The starting design was a 76-residue minibinder directed at the P pilus assembly protein pilin FimA, or possibly a single domain of it. All structures and binding effects described here were predicted by computer, and none was measured in a laboratory.

Target sequence: MRQVTRQSALFFSVLLSVALPASATDNGNVHFQGQVVNTGCSVSAESQDQIVHMGQIRNNQFAATGDWAAPTAFQITLEDCDTSVSQRAGVLFSGESDAKDPQVFRAGYGAGAAQGVGVGIFDASGHLLIPDTAPPWYAPLQNGENVLRFMAKYRSTQEHVQAGTADAQVWFNVVYQ

Starting binder sequence: MSYDFDSVINNPFISNGPGPVVLANRLRGRDGKYYLIVKYIDKDGVRVELYEFDTEEEQLEFARRKVREAMEALRQ

Modelled complex:
């Protein structure tokens, strides 16, 4: 069964606004074509839908609130950068922050979720990137391909971490100087 | 269907084990509309939902609620 498209906004509809059962397009039938205006670079396709596989967390990896564990590197590749347009780039990461520690993203949803952990993201200079906050450091760019490197880590947000699933949904935008 | 986009909001999805994944892409089309693509990926395949909005505010409000509900449902 295909997914039915739902809207909270008005469709710009044509005449036949009868409630046709909309067959949702599935499995990437939507063709994406576009170019980000006013940027020095394009984000690579591999970076756009990235899954970062953190290792299993064990609650004995955290001795105190604020401890870090499970460091996992990931990167965002920028292509076709033009340094006559932009000379430096950073990344703004967005998403739901942890309820106890606003410096990390919420990790774990639903039944069986871990308790007392969040996801922190560090840039190549070692700065913790605060959710929904402009990056504190911008990497110098060169023409063509540039790789921006990051480290994701779990952080305890309470004294006794409860094991479980600790998935997080995070968005990003490239920010230029 | 072909979409032309002015801006791309991408995710890393963070995962600590095997299991289903949800990816949500927030986009703005050259038509001035806003879109949310939600992909559910599991061992059986990929299921895709597409949502359209007139304003960014409507897209953001829906995206936050939808992603939270989707993440919670994956772990039911």
């Amino acid at each position: 069964m295909r997914q039915v498209t739902r809207q909270s906004a008005l469709f710009f509809s044509v005449l036949l606004s009868v409630a046709l059962p909309a067959s949702a397009t599935d499995n990437g039938n939507v063709h994406f074509q576009g170019q980000v205006v006013n940027t020095g670079c394009s984000v690579s396709a591999e970076s756009q839908d990235q899954i970062v596989h953190m290792g299993q967390i064990r609650n004995n990896q955290f001795a105190a609130t604020g401890d870090w564990a499970a460091p996992t590197a990931f990167q965002i590749t920028l292509e076709d950068c033009d340094t006559s347009v932009s000379q430096r780039a950073g990344v703004l990461f967005s998403g739901e922050s942890d309820a106890k520690d606003p410096q990390v993203f919420r990790a774990g949803y639903g039944a069986g979720a871990a308790q007392g952990v969040g996801v922190g993201i560090f840039d190549a200079s070692g700065h913790l990137l605060i959710p929904d906050t402009a990056p504190p450091w911008y990497a110098p760019l060169q023409n063509g391909e540039n790789v921006l490197r990051f480290m994701a880590k779990y952080r305890s947000t309470q004294e006794h971490v409860q094991a479980g699933t600790a998935d997080a949904q995070v968005w990003f935008n490239v920010v230029y100087q | 269907m072909s979409y032309d986009f002015d801006s791309v909001i991408n995710n890393p999805f963070i995962s600590n084990g095997p299991g289903p994944v949800v990816l949500a892409n927030r986009l703005r089309g050259r038509d001035g509309k806003y879109y949310l693509i939600v992909k559910y990926i599991d061992k059986d395949g990929v299921r895709v939902e597409l949502y359209e909005f007139d304003t960014e505010e409507e897209q953001l409000e829906f995206a936050r609620r939808k992603v939270r509900e989707a993440m919670e449902a994956l772990r039911q």

The binder's first strand lay between two stretches of the target, making backbone hydrogen bonds with target Q48 to M54 on one side and A168 to F172 on the other. Its N-terminal loop ran beside target V30 to Q35, and its helix rested against target Y109, G110 and W171.

## Round 1: P12L

P12L, in the binder's first strand, gave a large predicted gain. Proline had contacted target F93, V170 and F172. Leucine kept those partners and the backbone hydrogen bond to V170, and also reached target Q50, V52 and F74. The longer nonpolar side chain probably filled this largely hydrophobic pocket better, and leucine suits a strand better than proline does. This design became the running best.

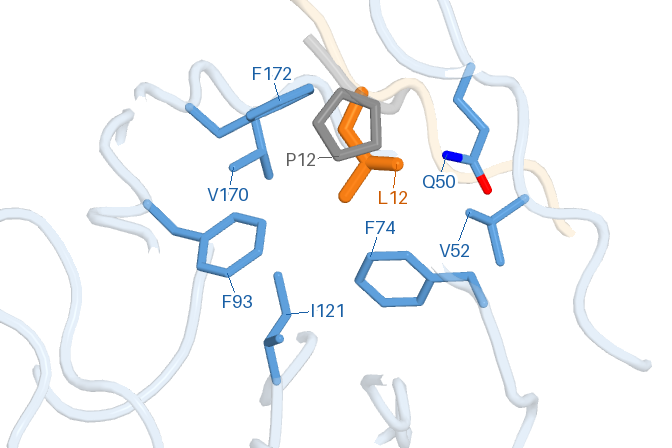
P12L with the old side chain in gray, the new one in orange and target residues in blue, including V52, F74, F93, V170 and F172. In every panel, a dashed line is a polar contact in that particular model; a bond that most other predictions lack is treated as absent in the text.

## Round 2: F5S and M71A

With F5S and M71A together, predicted binding was much weaker. In the binder's N-terminal loop, phenylalanine had lain against target F32, whereas serine only grazed target V37. In the helix, methionine had spanned target Y109, D167, A168 and Q169, while alanine reached only Y109. The pose also shifted. Both substitutions removed nonpolar surface, so either could have been responsible, and neither was kept.

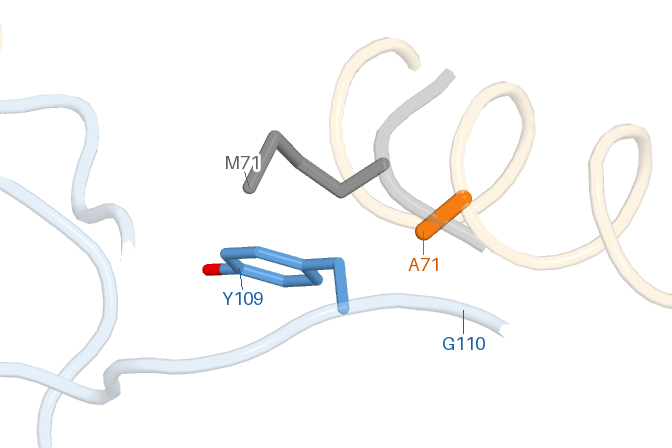
M71A beside target Y109 and G110, with the old binder superimposed on the new pose.

## Round 3: P18S

P18S was predicted to be beneficial. Neither residue at this binder loop position made a lasting contact with the target. Nearby, however, binder S15 gained a hydrogen bond to target D167, and the backbone of binder N16 exchanged target D167 for Y154 as a partner. Removing the rigid proline may have let the loop settle differently. The substitution joined the running best.

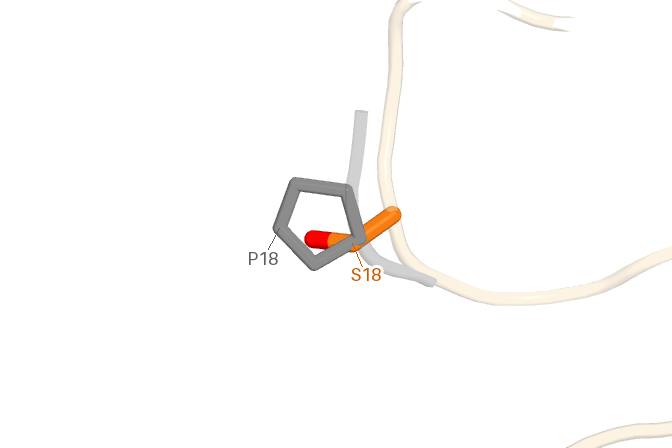
P18S, with no target residue close enough to be drawn.

## Round 4: N10I and E72H

Combining N10I and E72H produced a predicted gain. In the first strand, isoleucine retained the contacts with target Q48 and F172 and added V43, a natural partner for a nonpolar side chain. In the helix, histidine gave up glutamate's salt bridge with target R106, stayed against Y109, and hydrogen-bonded to the backbone of G110. Their contributions could not be separated, and both were carried into the running best.

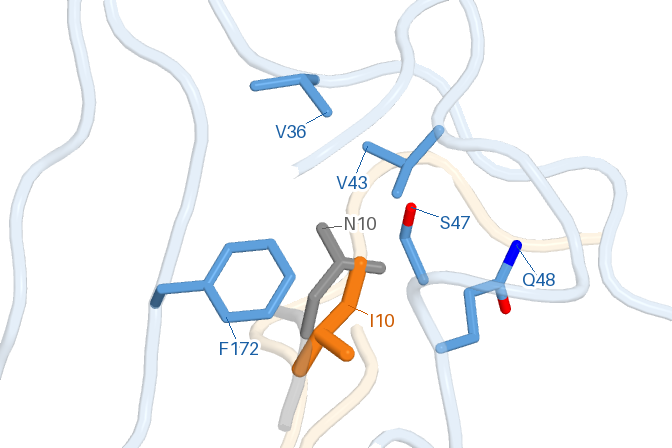
N10I among target V36, V43, S47, Q48 and F172.

## Round 5: L12A

L12A caused a large predicted loss. Alanine preserved the backbone hydrogen bond to target V170 but lost all of leucine's side-chain packing, including that with target F74, F93 and F172. Together with round 1, this suggested that the pocket needed filling and that strand pairing alone could not compensate. Leucine stayed.

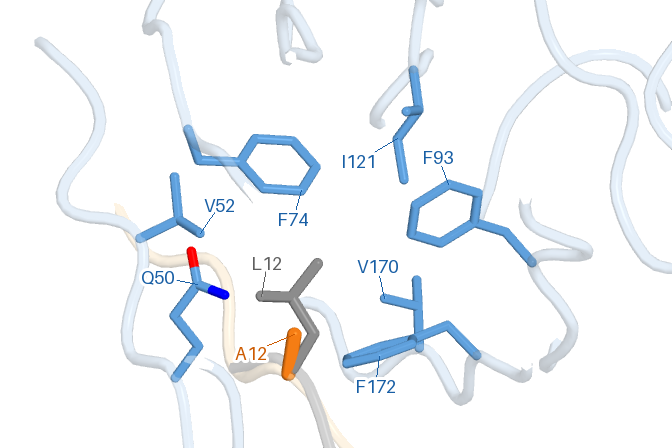
L12A within the target pocket of V52, F74, F93, V170 and F172.

## Round 6: D6Y and L60F

The binder carrying D6Y and L60F was predicted to bind more weakly. At the start of the first strand, aspartate had only brushed target V36, and tyrosine did no more with V37. In the helix, leucine's faint contact with target W171 disappeared with phenylalanine. The pose moved, and binder L12 lost touch with target F93. Neither ring found a firm partner, and the pair was dropped.

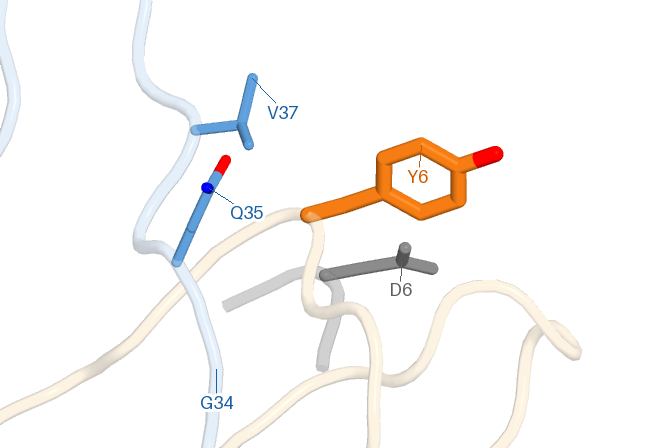
D6Y near target G34, Q35 and V37.

## Round 7: K33R

K33R was predicted to be neutral. Lysine, in the binder's third strand, had sat near the similarly charged target R2. Arginine kept the positive charge but had no persistent target contact, consistent with a peripheral position. The running best was unchanged.

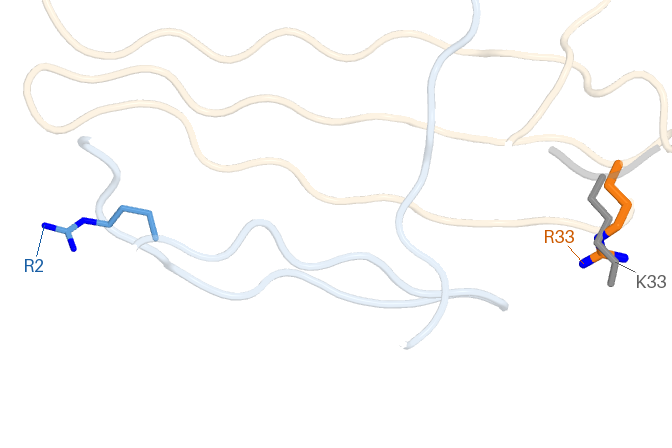
K33R and target R2.

## Round 8: Y3Q

Predicted binding was about the same with Y3Q. The N-terminal loop lost tyrosine's contact with target V30, but glutamine and binder M1 both made backbone hydrogen bonds to target Q33. The loop seemed able to trade one set of contacts for another. Tyrosine was retained.

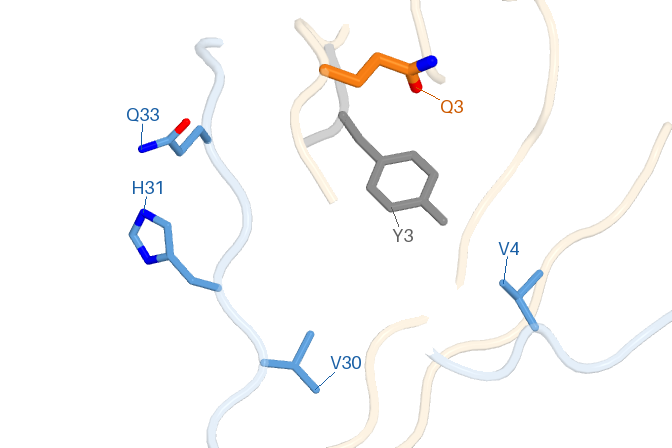
Y3Q near target V4, V30, H31 and Q33.

## Round 9: I37L

I37L brought no appreciable predicted gain or loss. Leucine, in the third strand, met target F32 more fully than isoleucine had, while binder L12 lost its contact with target F93. Either nonpolar isomer apparently served here, and the substitution was not adopted.

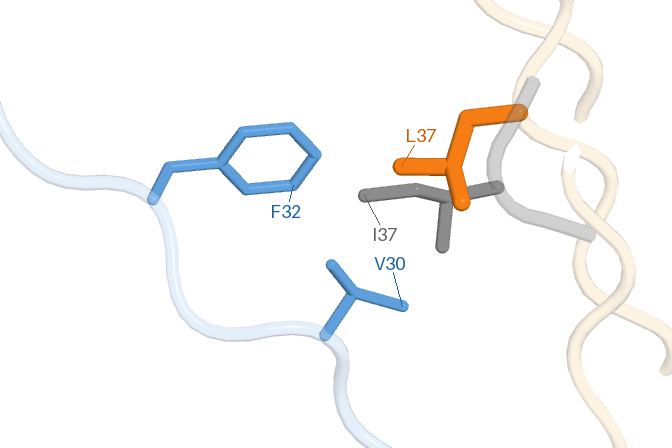
I37L beside target V30 and F32.

## Round 10: D6V

D6V was predicted to be deleterious. Valine only skimmed target Q35 and V37, much as aspartate had skimmed V36. Binder L12 again lost target F93, but that had also happened in the neutral round 9, so the contacts did not clearly explain the result. The running best kept aspartate.

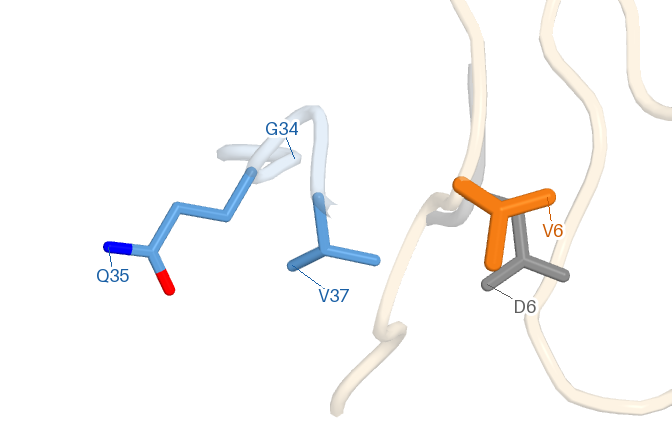
D6V near target G34, Q35 and V37.

## Round 11: F13Y

F13Y left predicted binding essentially unchanged. Tyrosine preserved the first strand's backbone bonds to target Q50 and V52 and the contacts with I51 and D167. It also touched target Q169 and hydrogen-bonded to D167. Meanwhile, binder N16 lost its links to target M54, Q56 and Y154, which may have offset the additions. Phenylalanine remained.

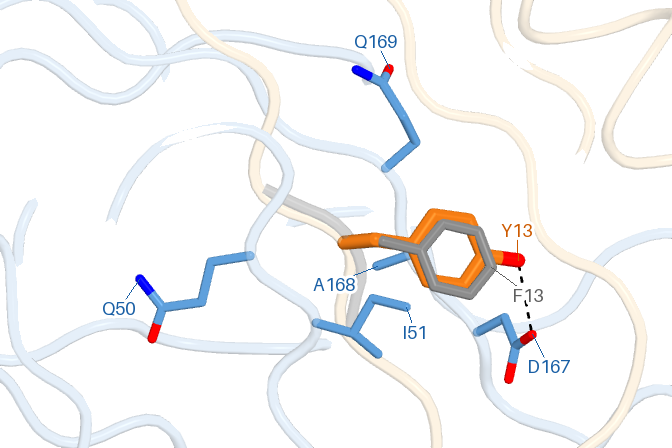
F13Y among target Q50, I51, D167, A168 and Q169.

## Round 12: I10F

I10F was neutral in the prediction. Phenylalanine contacted the same target residues as isoleucine, V43, Q48 and F172, and kept the backbone bond to F172. The site evidently had room for a ring but offered it no new partner, and isoleucine stayed in the running best.

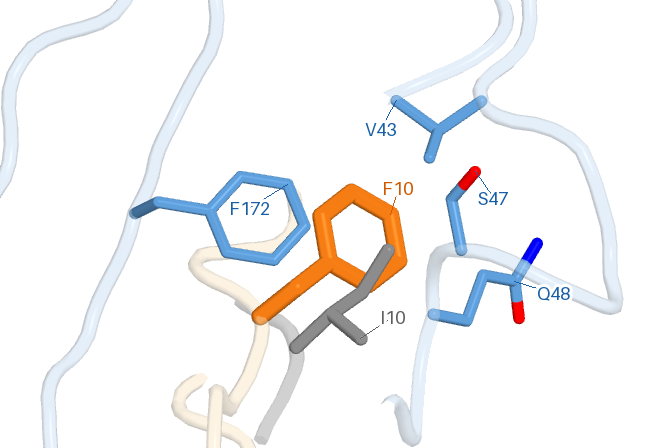
I10F beside target V43, S47, Q48 and F172.

## Round 13: N16Y

Predicted binding was weaker with N16Y. Just beyond the first strand, asparagine had nestled against target M54 and Y154 and hydrogen-bonded to the backbone of target G164 and A166. Tyrosine kept the G164 bond but lost the A166 bond and both M54 and Y154, while binder S15 lost its bond to target D167. The ring was probably too bulky for this network, and it was not kept.

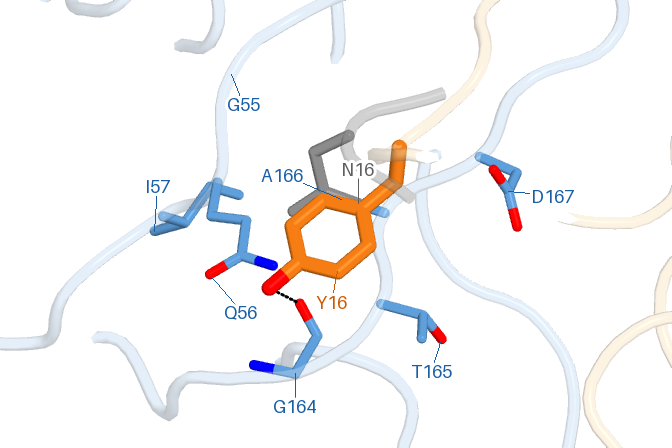
N16Y among target G55, Q56 and G164 to D167.

## Round 14: R68E and H72E

R68E and H72E, both in the helix, together gave a large predicted loss. Arginine had formed a salt bridge with target E96 while lying near target R106, and glutamate paired with R106 instead. Returning binder position 72 to glutamate removed the hydrogen bond to target G110 and left only glancing contact with it and Y109. The pose shifted, and binder F13 lost its backbone bond to target Q50. The added negative charge may have displaced the helix, though neither substitution could be blamed alone. Both were discarded.

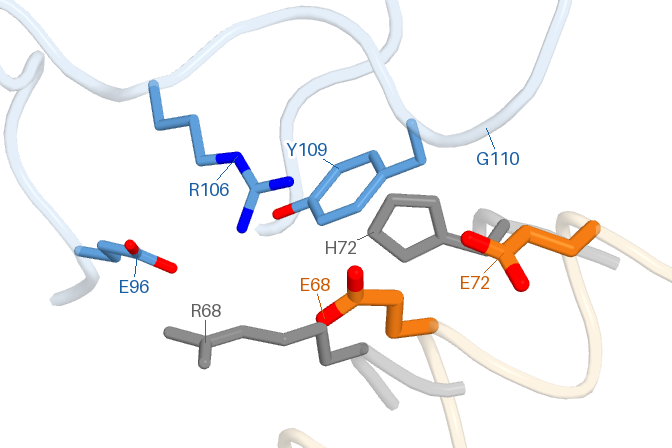
R68E and H72E facing target E96, R106, Y109 and G110.

## Round 15: E52Q

With E52Q, predicted binding hardly changed. Glutamate, in the binder's fourth strand, had made a salt bridge and a backbone hydrogen bond with target R2 and touched V4. Glutamine held none of these in a shifted pose, suggesting that this attachment to the target's N-terminus contributed little. The running best stood.

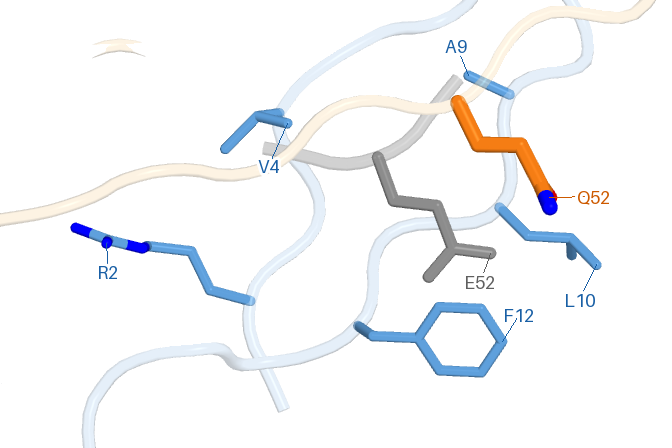
E52Q with target R2, V4, A9, L10 and F12.

## Round 16: N16D

The N16D binder was predicted to bind more weakly. Aspartate resembles asparagine in size, but its side chain cannot donate hydrogen bonds, and it placed a negative charge near target D167. It retained a bond to the backbone of target A166 but lost G164, M54 and Y154, and binder S15 again lost its bond to D167. Taken with round 13, this suggested that both compact size and a neutral amide mattered. Asparagine was kept.

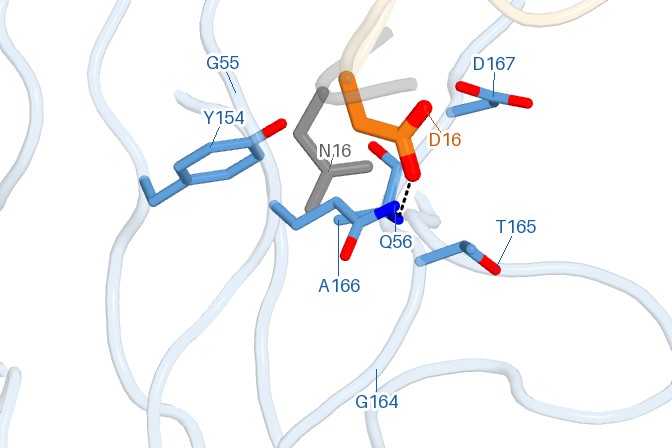
N16D among target G55, Q56, Y154 and G164 to D167.

## Round 17: Y3E

Y3E was predicted to have no real effect. Tyrosine's contact with target V30 vanished, and glutamate found no stable replacement. As in round 8, the ring appeared dispensable, and the running best was left as it was.

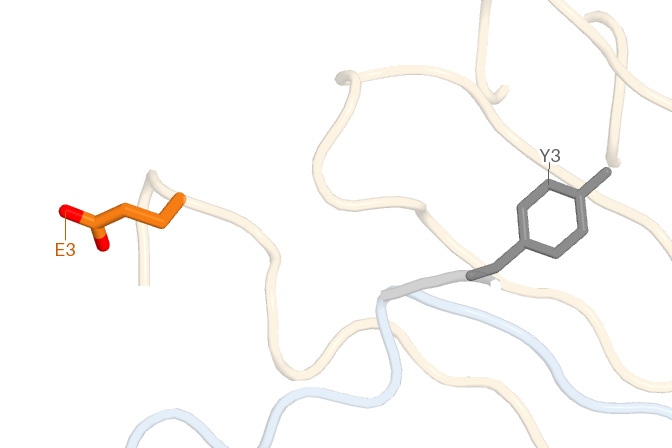
Y3E with the old binder superimposed on the new pose and no target residue near enough to be drawn.

## The final design and what the predictions favored

The best design overall emerged in round 4 and carried N10I, P12L, P18S and E72H. Its interface was modelled with confidence, and it was predicted to bind much more tightly than the starting design.

Final binder sequence: MSYDFDSVIINLFISNGSGPVVLANRLRGRDGKYYLIVKYIDKDGVRVELYEFDTEEEQLEFARRKVREAMHALRQ

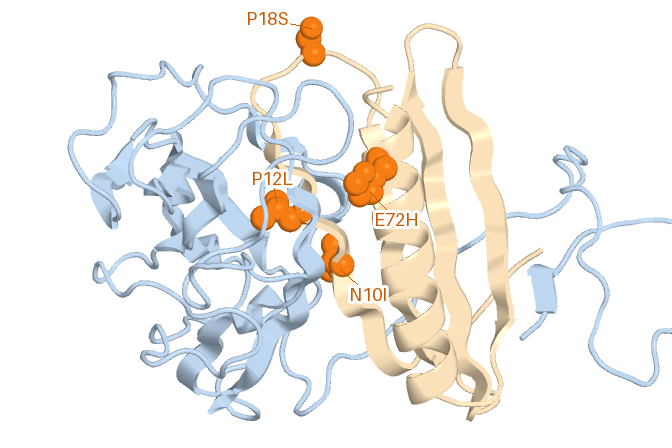
The final complex, with the target in pale blue, the binder in pale orange and side chains that differ from the start as orange spheres.

The predictions favored a binder strand paired with the target along both edges and anchored by nonpolar side chains. The clearest preference was for leucine at binder position 12, filling the pocket of target V52, F74, F93, V170 and F172. Binder position 10 accepted isoleucine or phenylalanine, and position 13 phenylalanine or tyrosine. Beyond the strand, asparagine suited position 16, and serine was preferred to proline at 18.

Paired substitutions gave less certain support for binder F5 against target F32, M71 and H72 against target Y109, and R68 opposite target E96. Binder positions 3, 33, 37 and 52 tolerated the changes tried. The predictions disfavored a small residue at binder position 12, a bulky or acidic one at 16, valine at 6, trimming 5 and 71 together, and glutamate at both 68 and 72.